The starting design is a 73-residue minibinder modelled against the Holliday-junction resolvase of Casjensviridae. All structures here are computed, and every effect on binding is judged from those models rather than measured.

Target sequence: MTWLTDWRNVINGKPPRGDILPTDKHRVEKDVEQKWCAVAKRHGWKAYKFSSPGNSSVPDRMFIRNGFVFFIEFKRPGGKATDNQLEEHKELRRKGMIVWVIDYFDKEFAEWIFE

Starting binder: SAHERRVAELVAEARRVKAAGDTVGIADTRRSISRSKIRILGALQSPDRKDSPETLVSLLAQLYEAAELLESN

Computed backbone of the complex, before any changes:
Amino acid sequence: MTWLTDWRNVINGKPPRGDILPTDKHRVEKDVEQKWCAVAKRHGWKAYKFSSPGNSSVPDRMFIRNGFVFFIEFKRPGGKATDNQLEEHKELRRKGMIVWVIDYFDKEFAEWIFE
Amino acid sequence: SAHERRVAELVAEARRVKAAGDTVGIADTRRSISRSKIRILGALQSPDRKDSPETLVSLLAQLYEAAELLESN
Repeated sequence: MTWLTDWRNVINGKPPRGDILPTDKHRVEKDVEQKWCAVAKRHGWKAYKFSSPGNSSVPDRMFIRNGFVFFIEFKRPGGKATDNQLEEHKELRRKGMIVWVIDYFDKEFAEWIFE
Repeated sequence: SAHERRVAELVAEARRVKAAGDTVGIADTRRSISRSKIRILGALQSPDRKDSPETLVSLLAQLYEAAELLESN
């Protein structure tokens, strides 16, 4: 796991815990994405699919609420951003944006983030 | 660091608006806490991270406690 998704462990100083679930890569990634988006929408966030013709490395979703925006790249459990995605994320951060890579869904964590 | 200063400001503001019963200030502070959490979690995975993971985790714990304070009663 490349992202700290066990937020209770993080804030209590415990090592993060991650699981790898070997399944259909594309279908597993969509399930994680849909669950994150559902929580965000319940808390008043727009969760727009983000794409750029000619640039396949842009993050999957743009989340917007009250003039604040950030991006999430969704991965299957244990998945990592590609080198091209890492370069694109670096450029977005240089332009002042926040970009996450998430490979797991935790309802309590998502609720905490989007509250 | 910038994250440390910002979190200290938010913790102090949370205490002030809660004690004053300032419902508008509570709502504004909760939104600021949400944004700061998202920014700090982003920093934890950034290759350009300047703060140690331990520092950033401590700041998240402070934001968690501040949010709990604002939700109490």

The binder sits on the target through its second and third helices. On helix 2, I38 nestles among target W45, F68, F70, I98, W100 and I113, and its backbone hydrogen-bonds to W100. Binder L41 extends this hydrophobic patch, while K37 forms a salt bridge with target E115 and Q45 hydrogen-bonds to the backbone of target V101. On helix 3, Y64 lies against target W7, I11 and W112.

The first mutant combines S34K and L41F on helix 2, and its predicted affinity turns out essentially unchanged. Where serine made little contact, lysine hydrogen-bonds to the backbone of target E115 but brings a positive charge near target R65. The phenylalanine trades target W3 and I113 for W7. Gains and losses may cancel, and the starting design remains the current lead.

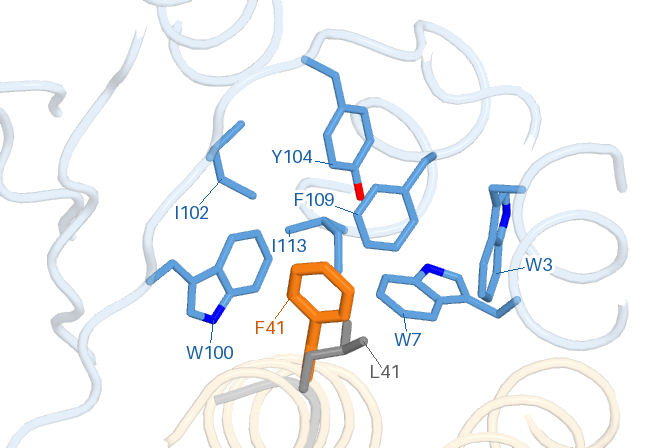
L41F is shown among target W3, W7, W100, F109 and I113, with the old side chain gray, the new one orange and target residues blue. These views use one predicted model apiece and draw its polar contacts as dashes; some don't hold up in repeat predictions, and the text doesn't count them.

The sequence containing I38K and A67S is predicted to bind far more loosely. The model cannot place this mutant reliably, so its contacts are unknown. Binder A67, on helix 3, only grazed the target, which makes the likelier cause the cost of burying a charged lysine in the hydrophobic pocket that held I38.

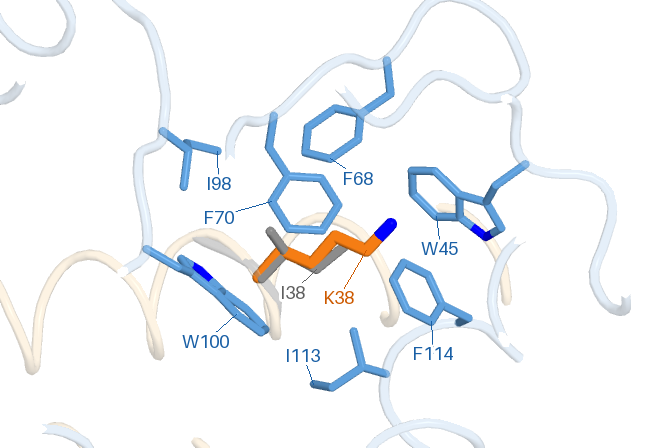
I38K, laid onto the earlier design's pose, is shown among target W45, F68, F70, W100 and I113.

If the binder undergoes R35Q and Y64T, its complex is expected to form more readily. On helix 2, glutamine keeps arginine's contact with target F68 but loses its hydrogen bond to the backbone of target N66. Threonine replaces tyrosine's broad packing with a hydrogen bond to target W112. Binder S34 also gains a hydrogen bond to target R65, and binder R39 reaches target F68. Smaller side chains may let the helices settle better, though neither mutation can be credited alone. Both are carried forward.

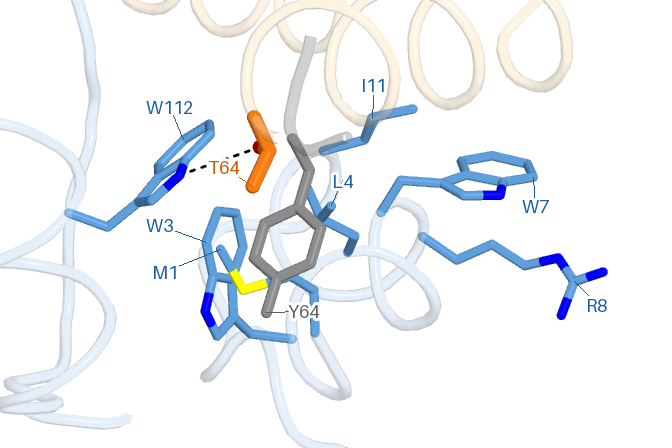
Y64T is shown with target W7, I11 and W112.

The modelled outcome of A67Y is a complex of about the same stability. Tyrosine reaches target E115, where alanine had no lasting contact, and binder E71 no longer sits near that like charge. These peripheral changes seem to count for little, and the current lead stays.

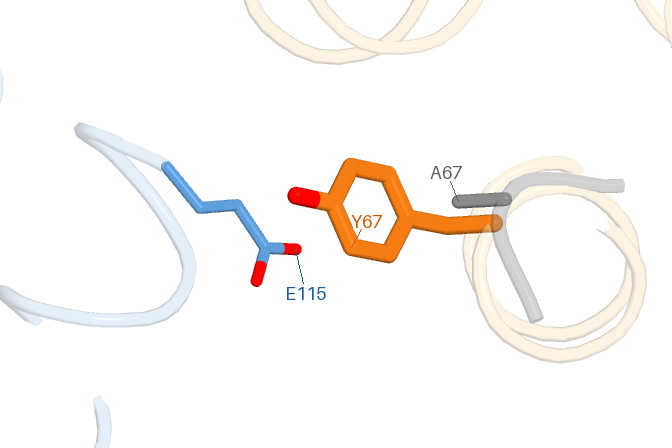
A67Y is shown beside target E115.

In predicted binding, the mutant with Q35L and Q45F falls far below the current lead. Leucine rests on target F68 as glutamine did. Phenylalanine meets target V10, W100 and F109 but cannot keep the hydrogen bond to V101, and binder I38 loses contact with target I98 and W100. The lost bond and loosened pocket plausibly outweigh the new packing.

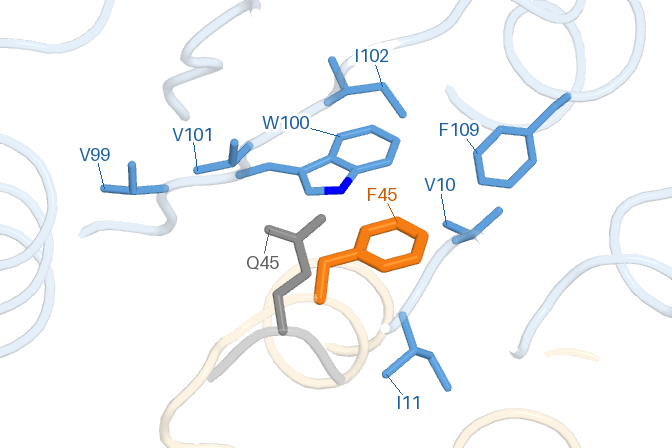
Q45F is shown with target V10, W100, V101 and F109.

With R31E in place, computed binding is stronger than for the current lead. Arginine at this helix 2 position simply leaned on target N66. Glutamate keeps that contact, adds a hydrogen bond to it and forms a salt bridge with target R65. A negative charge appears to suit this basic spot, and the mutation is kept.

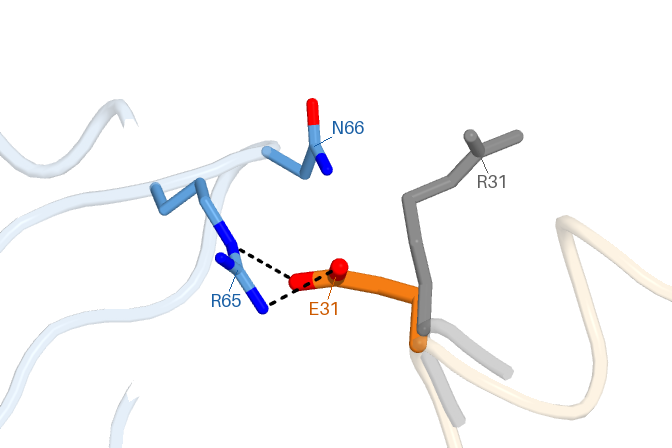
R31E is shown with target R65 and N66.

Predicted affinity following G42W turns out lower. Glycine, on helix 2, only skimmed target I98 and W100, whereas tryptophan presses against both and against target R93 and V99. However, binder Q45 loses its hydrogen bond to target V101. Filling space can apparently cost more than it gains when it disturbs a neighbor.

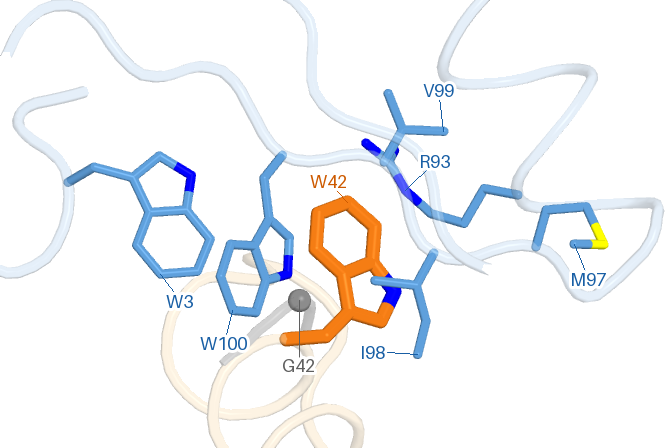
G42W is shown with target R93, I98, V99 and W100.

The sequence containing Q45S and T64F is modelled as binding more loosely. Serine gives up glutamine's packing on target W100 and its hydrogen bond to V101. Phenylalanine spreads over target M1, W3, L4 and W112, whereas threonine makes only light contact in the current lead's model. Any benefit from that packing fails to rescue the pair.

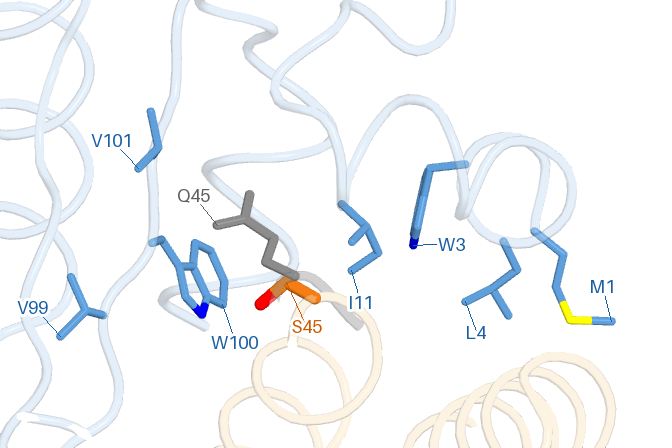
Q45S is shown with target I11, W100 and V101.

If the binder takes on E31Q and D48Q, the complex is predicted to form less readily. Binder position 48, in a loop, only brushes the target either way. Binder Q31 retains the interactions with target N66 but, being neutral, loses the salt bridge to R65. Since glutamine and glutamate are so alike in shape, this suggests that the charge itself matters.

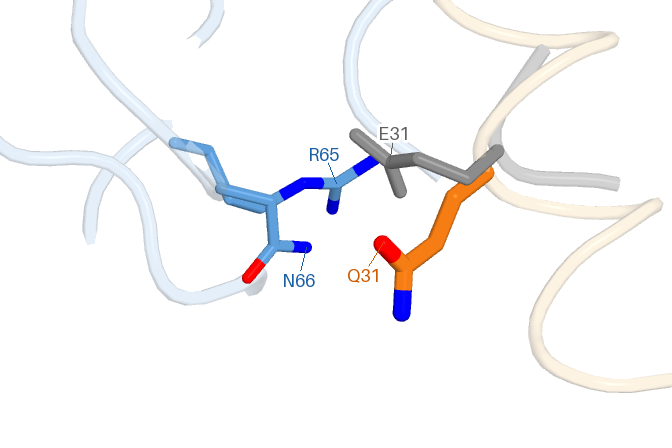
E31Q is shown with target R65 and N66.

Q45S on its own destabilizes the modelled complex. The packing on target W100 and the hydrogen bond to V101 disappear again, leaving faint contacts with target I11 and V99. Serine is polar but seems too short to span the gap, and this could also account for the result when it accompanies T64F.

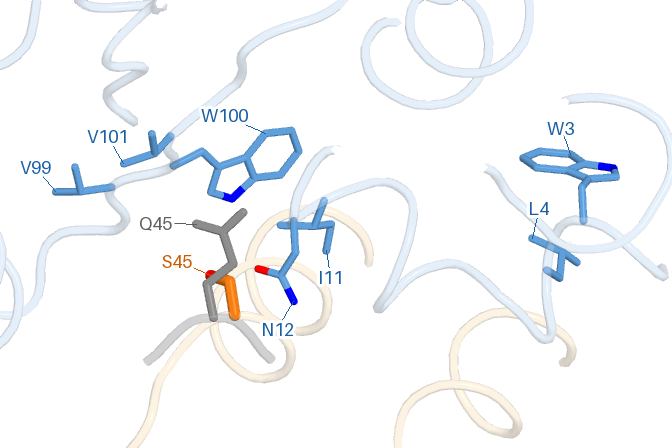
Q45S is shown with target I11, V99, W100 and V101.

The mutant carrying T64L and L69F underperforms the current lead in computed binding. Leucine packs against target I11, which threonine only grazed, while binder position 69, also on helix 3, makes no lasting contact before or after. The contacts do not explain the decline.

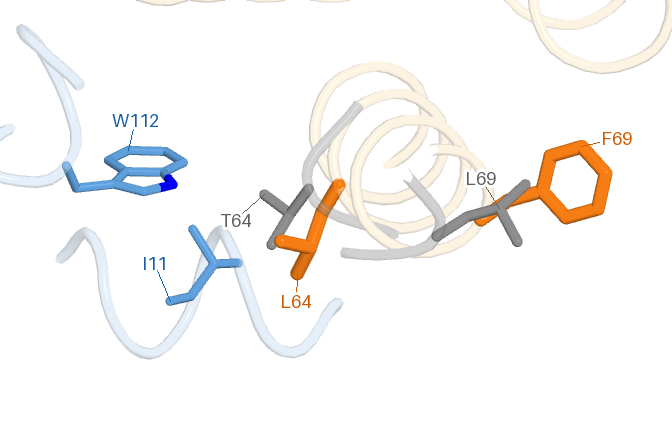
T64L and L69F are shown with target I11 and W112.

With L41V and A67Y in place, predicted binding is stronger. Valine keeps leucine's contacts with target W100 and F109 but releases L4, W112 and I113. Binder L60 now reaches target W112, the tyrosine rests on target E115, and binder R39 leaves target F68. Because A67Y alone made no clear difference in an earlier lead, the smaller valine may be what helps, perhaps by making room for helix 3, but the two could act together. Both join the current lead.

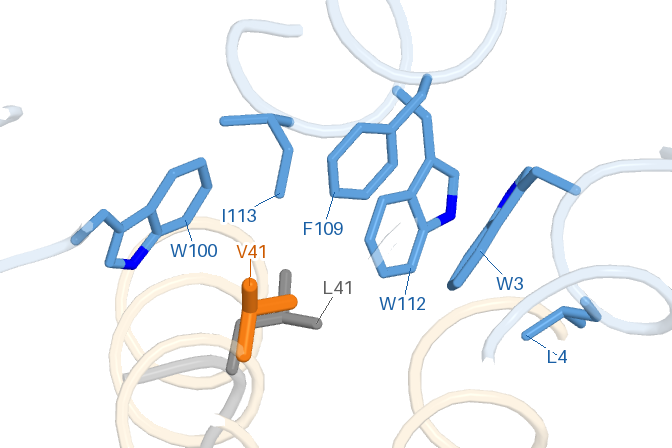
L41V is shown with target L4, W100, F109, W112 and I113.

Computed affinity following I38M and V57T turns out far lower. Methionine stays in the pocket and reaches target F114, but the contact with target I98 and the backbone hydrogen bond to W100 are gone. On helix 3, threonine loses valine's packing against target W7. Either a poorer pocket fit or the lost hydrophobic contact could be responsible.

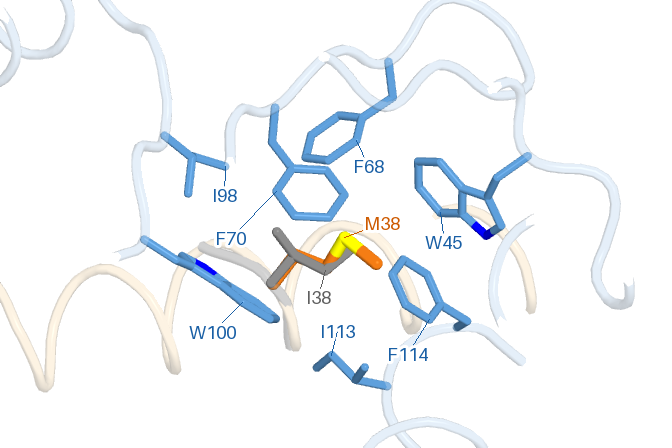
I38M is shown among target W45, F68, F70, I98, W100 and F114.

The sequence containing L44P is expected to bind about as tightly as the current lead, and is not kept. This helix 2 position swaps its contact from target I11 to W3. Proline usually strains a helix, so the tolerance suggests that the modelled interface depends little on this spot.

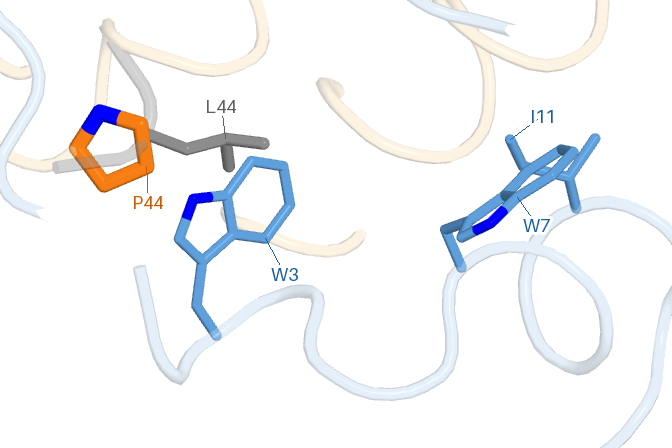
L44P is shown with target W3, W7 and I11.

If the binder undergoes I38L and A61F, its complex is expected to form less readily. Leucine, like methionine, loses target I98 and the backbone hydrogen bond to W100. On helix 3, phenylalanine reaches target M1 and L4, where alanine made scant contact. Despite that added packing the pair falls short, hinting that the pocket prefers isoleucine's particular branching.

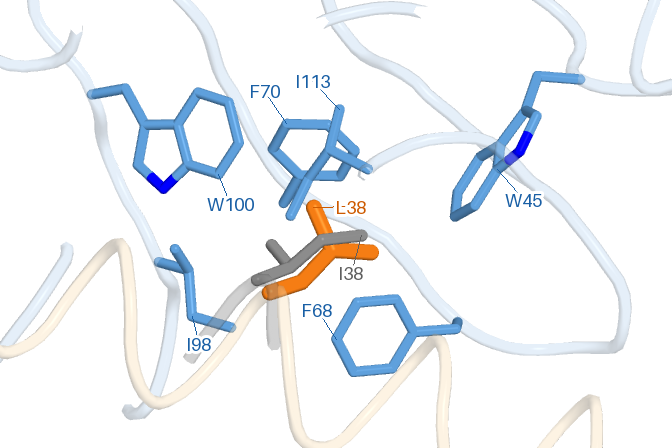
I38L is shown among target W45, F68, F70, I98, W100 and I113.

Together, Q35V and Q45W leave the predicted stability of the complex about the same, so the current lead stands. Valine keeps the contact with target F68. Tryptophan forfeits the hydrogen bond to target V101 but lies against W100, I102, Y104 and F109. Its broad ring may repay the lost bond in a way that phenylalanine and serine do not.

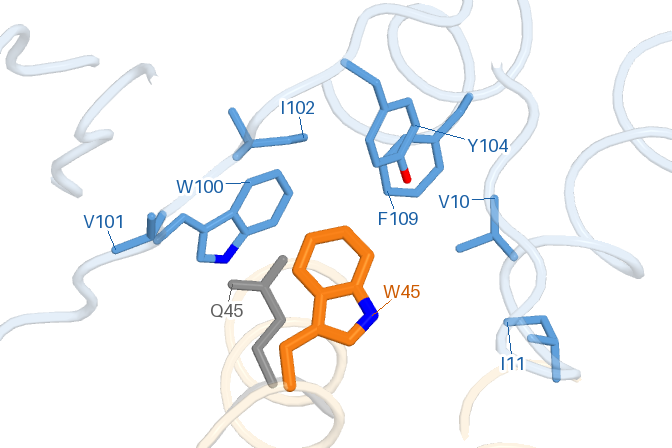
Q45W is shown with target W100, V101, I102, Y104 and F109.

The mutant with S34Y and P53Y trails the current lead by a wide margin in predicted binding. Binder Y34 packs against target W45 and F68, where serine was scarcely engaged. On helix 3, Y53 exchanges proline's contact with target W7 for interactions with T2, W3 and D6. The whole binder shifts, so that its E31 loses the salt bridge to target R65 and its I38 loses target W45. The bulky rings probably win their contacts by displacing more valuable ones.

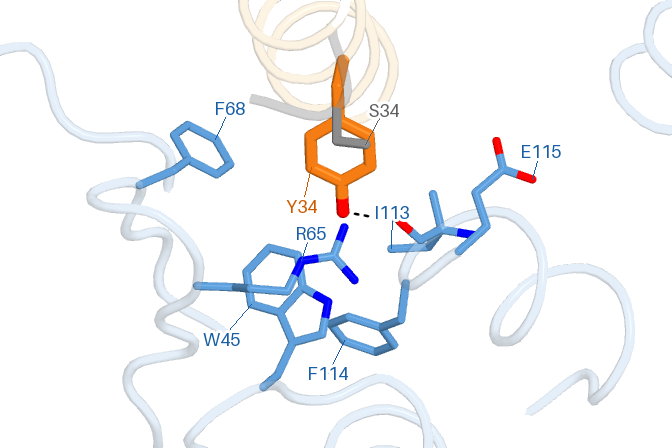
S34Y is shown with target W45, R65, F68 and I113.

The best design overall carries R31E, R35Q, L41V, Y64T and A67Y. It is predicted to bind far better than the start, with a confidently modelled interface.

Final binder: SAHERRVAELVAEARRVKAAGDTVGIADTRESISQSKIRIVGALQSPDRKDSPETLVSLLAQLTEAYELLESN

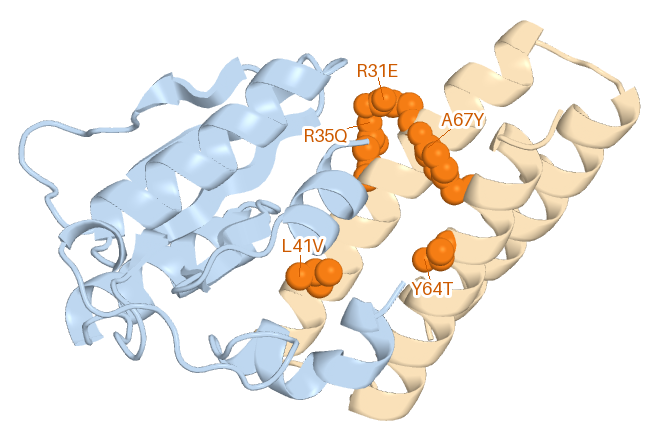
The whole final complex is shown with the target pale blue, the binder pale orange and side chains that differ from the start as orange spheres.

The predictions favor a binder anchored by isoleucine at 38, in the pocket lined by target W45, F68, F70, I98, W100 and I113. Around it they favor glutamate at 31 to pair with target R65, and glutamine at 45 to reach the backbone of target V101, although tryptophan there is tolerated alongside Q35V. Binder K37 retains its salt bridge to target E115. With less certainty, since the mutations come in pairs, they favor modest side chains at 35, 41 and 64, while binder P53, V57 and L60 cover target W3, W7 and W112. They disfavor replacing binder I38 even with similar hydrophobic residues, removing the negative charge at 31, shortening 45 to serine, and adding large rings at 42, or at 34 and 53 together, where extra contact comes at the expense of well-placed polar bonds.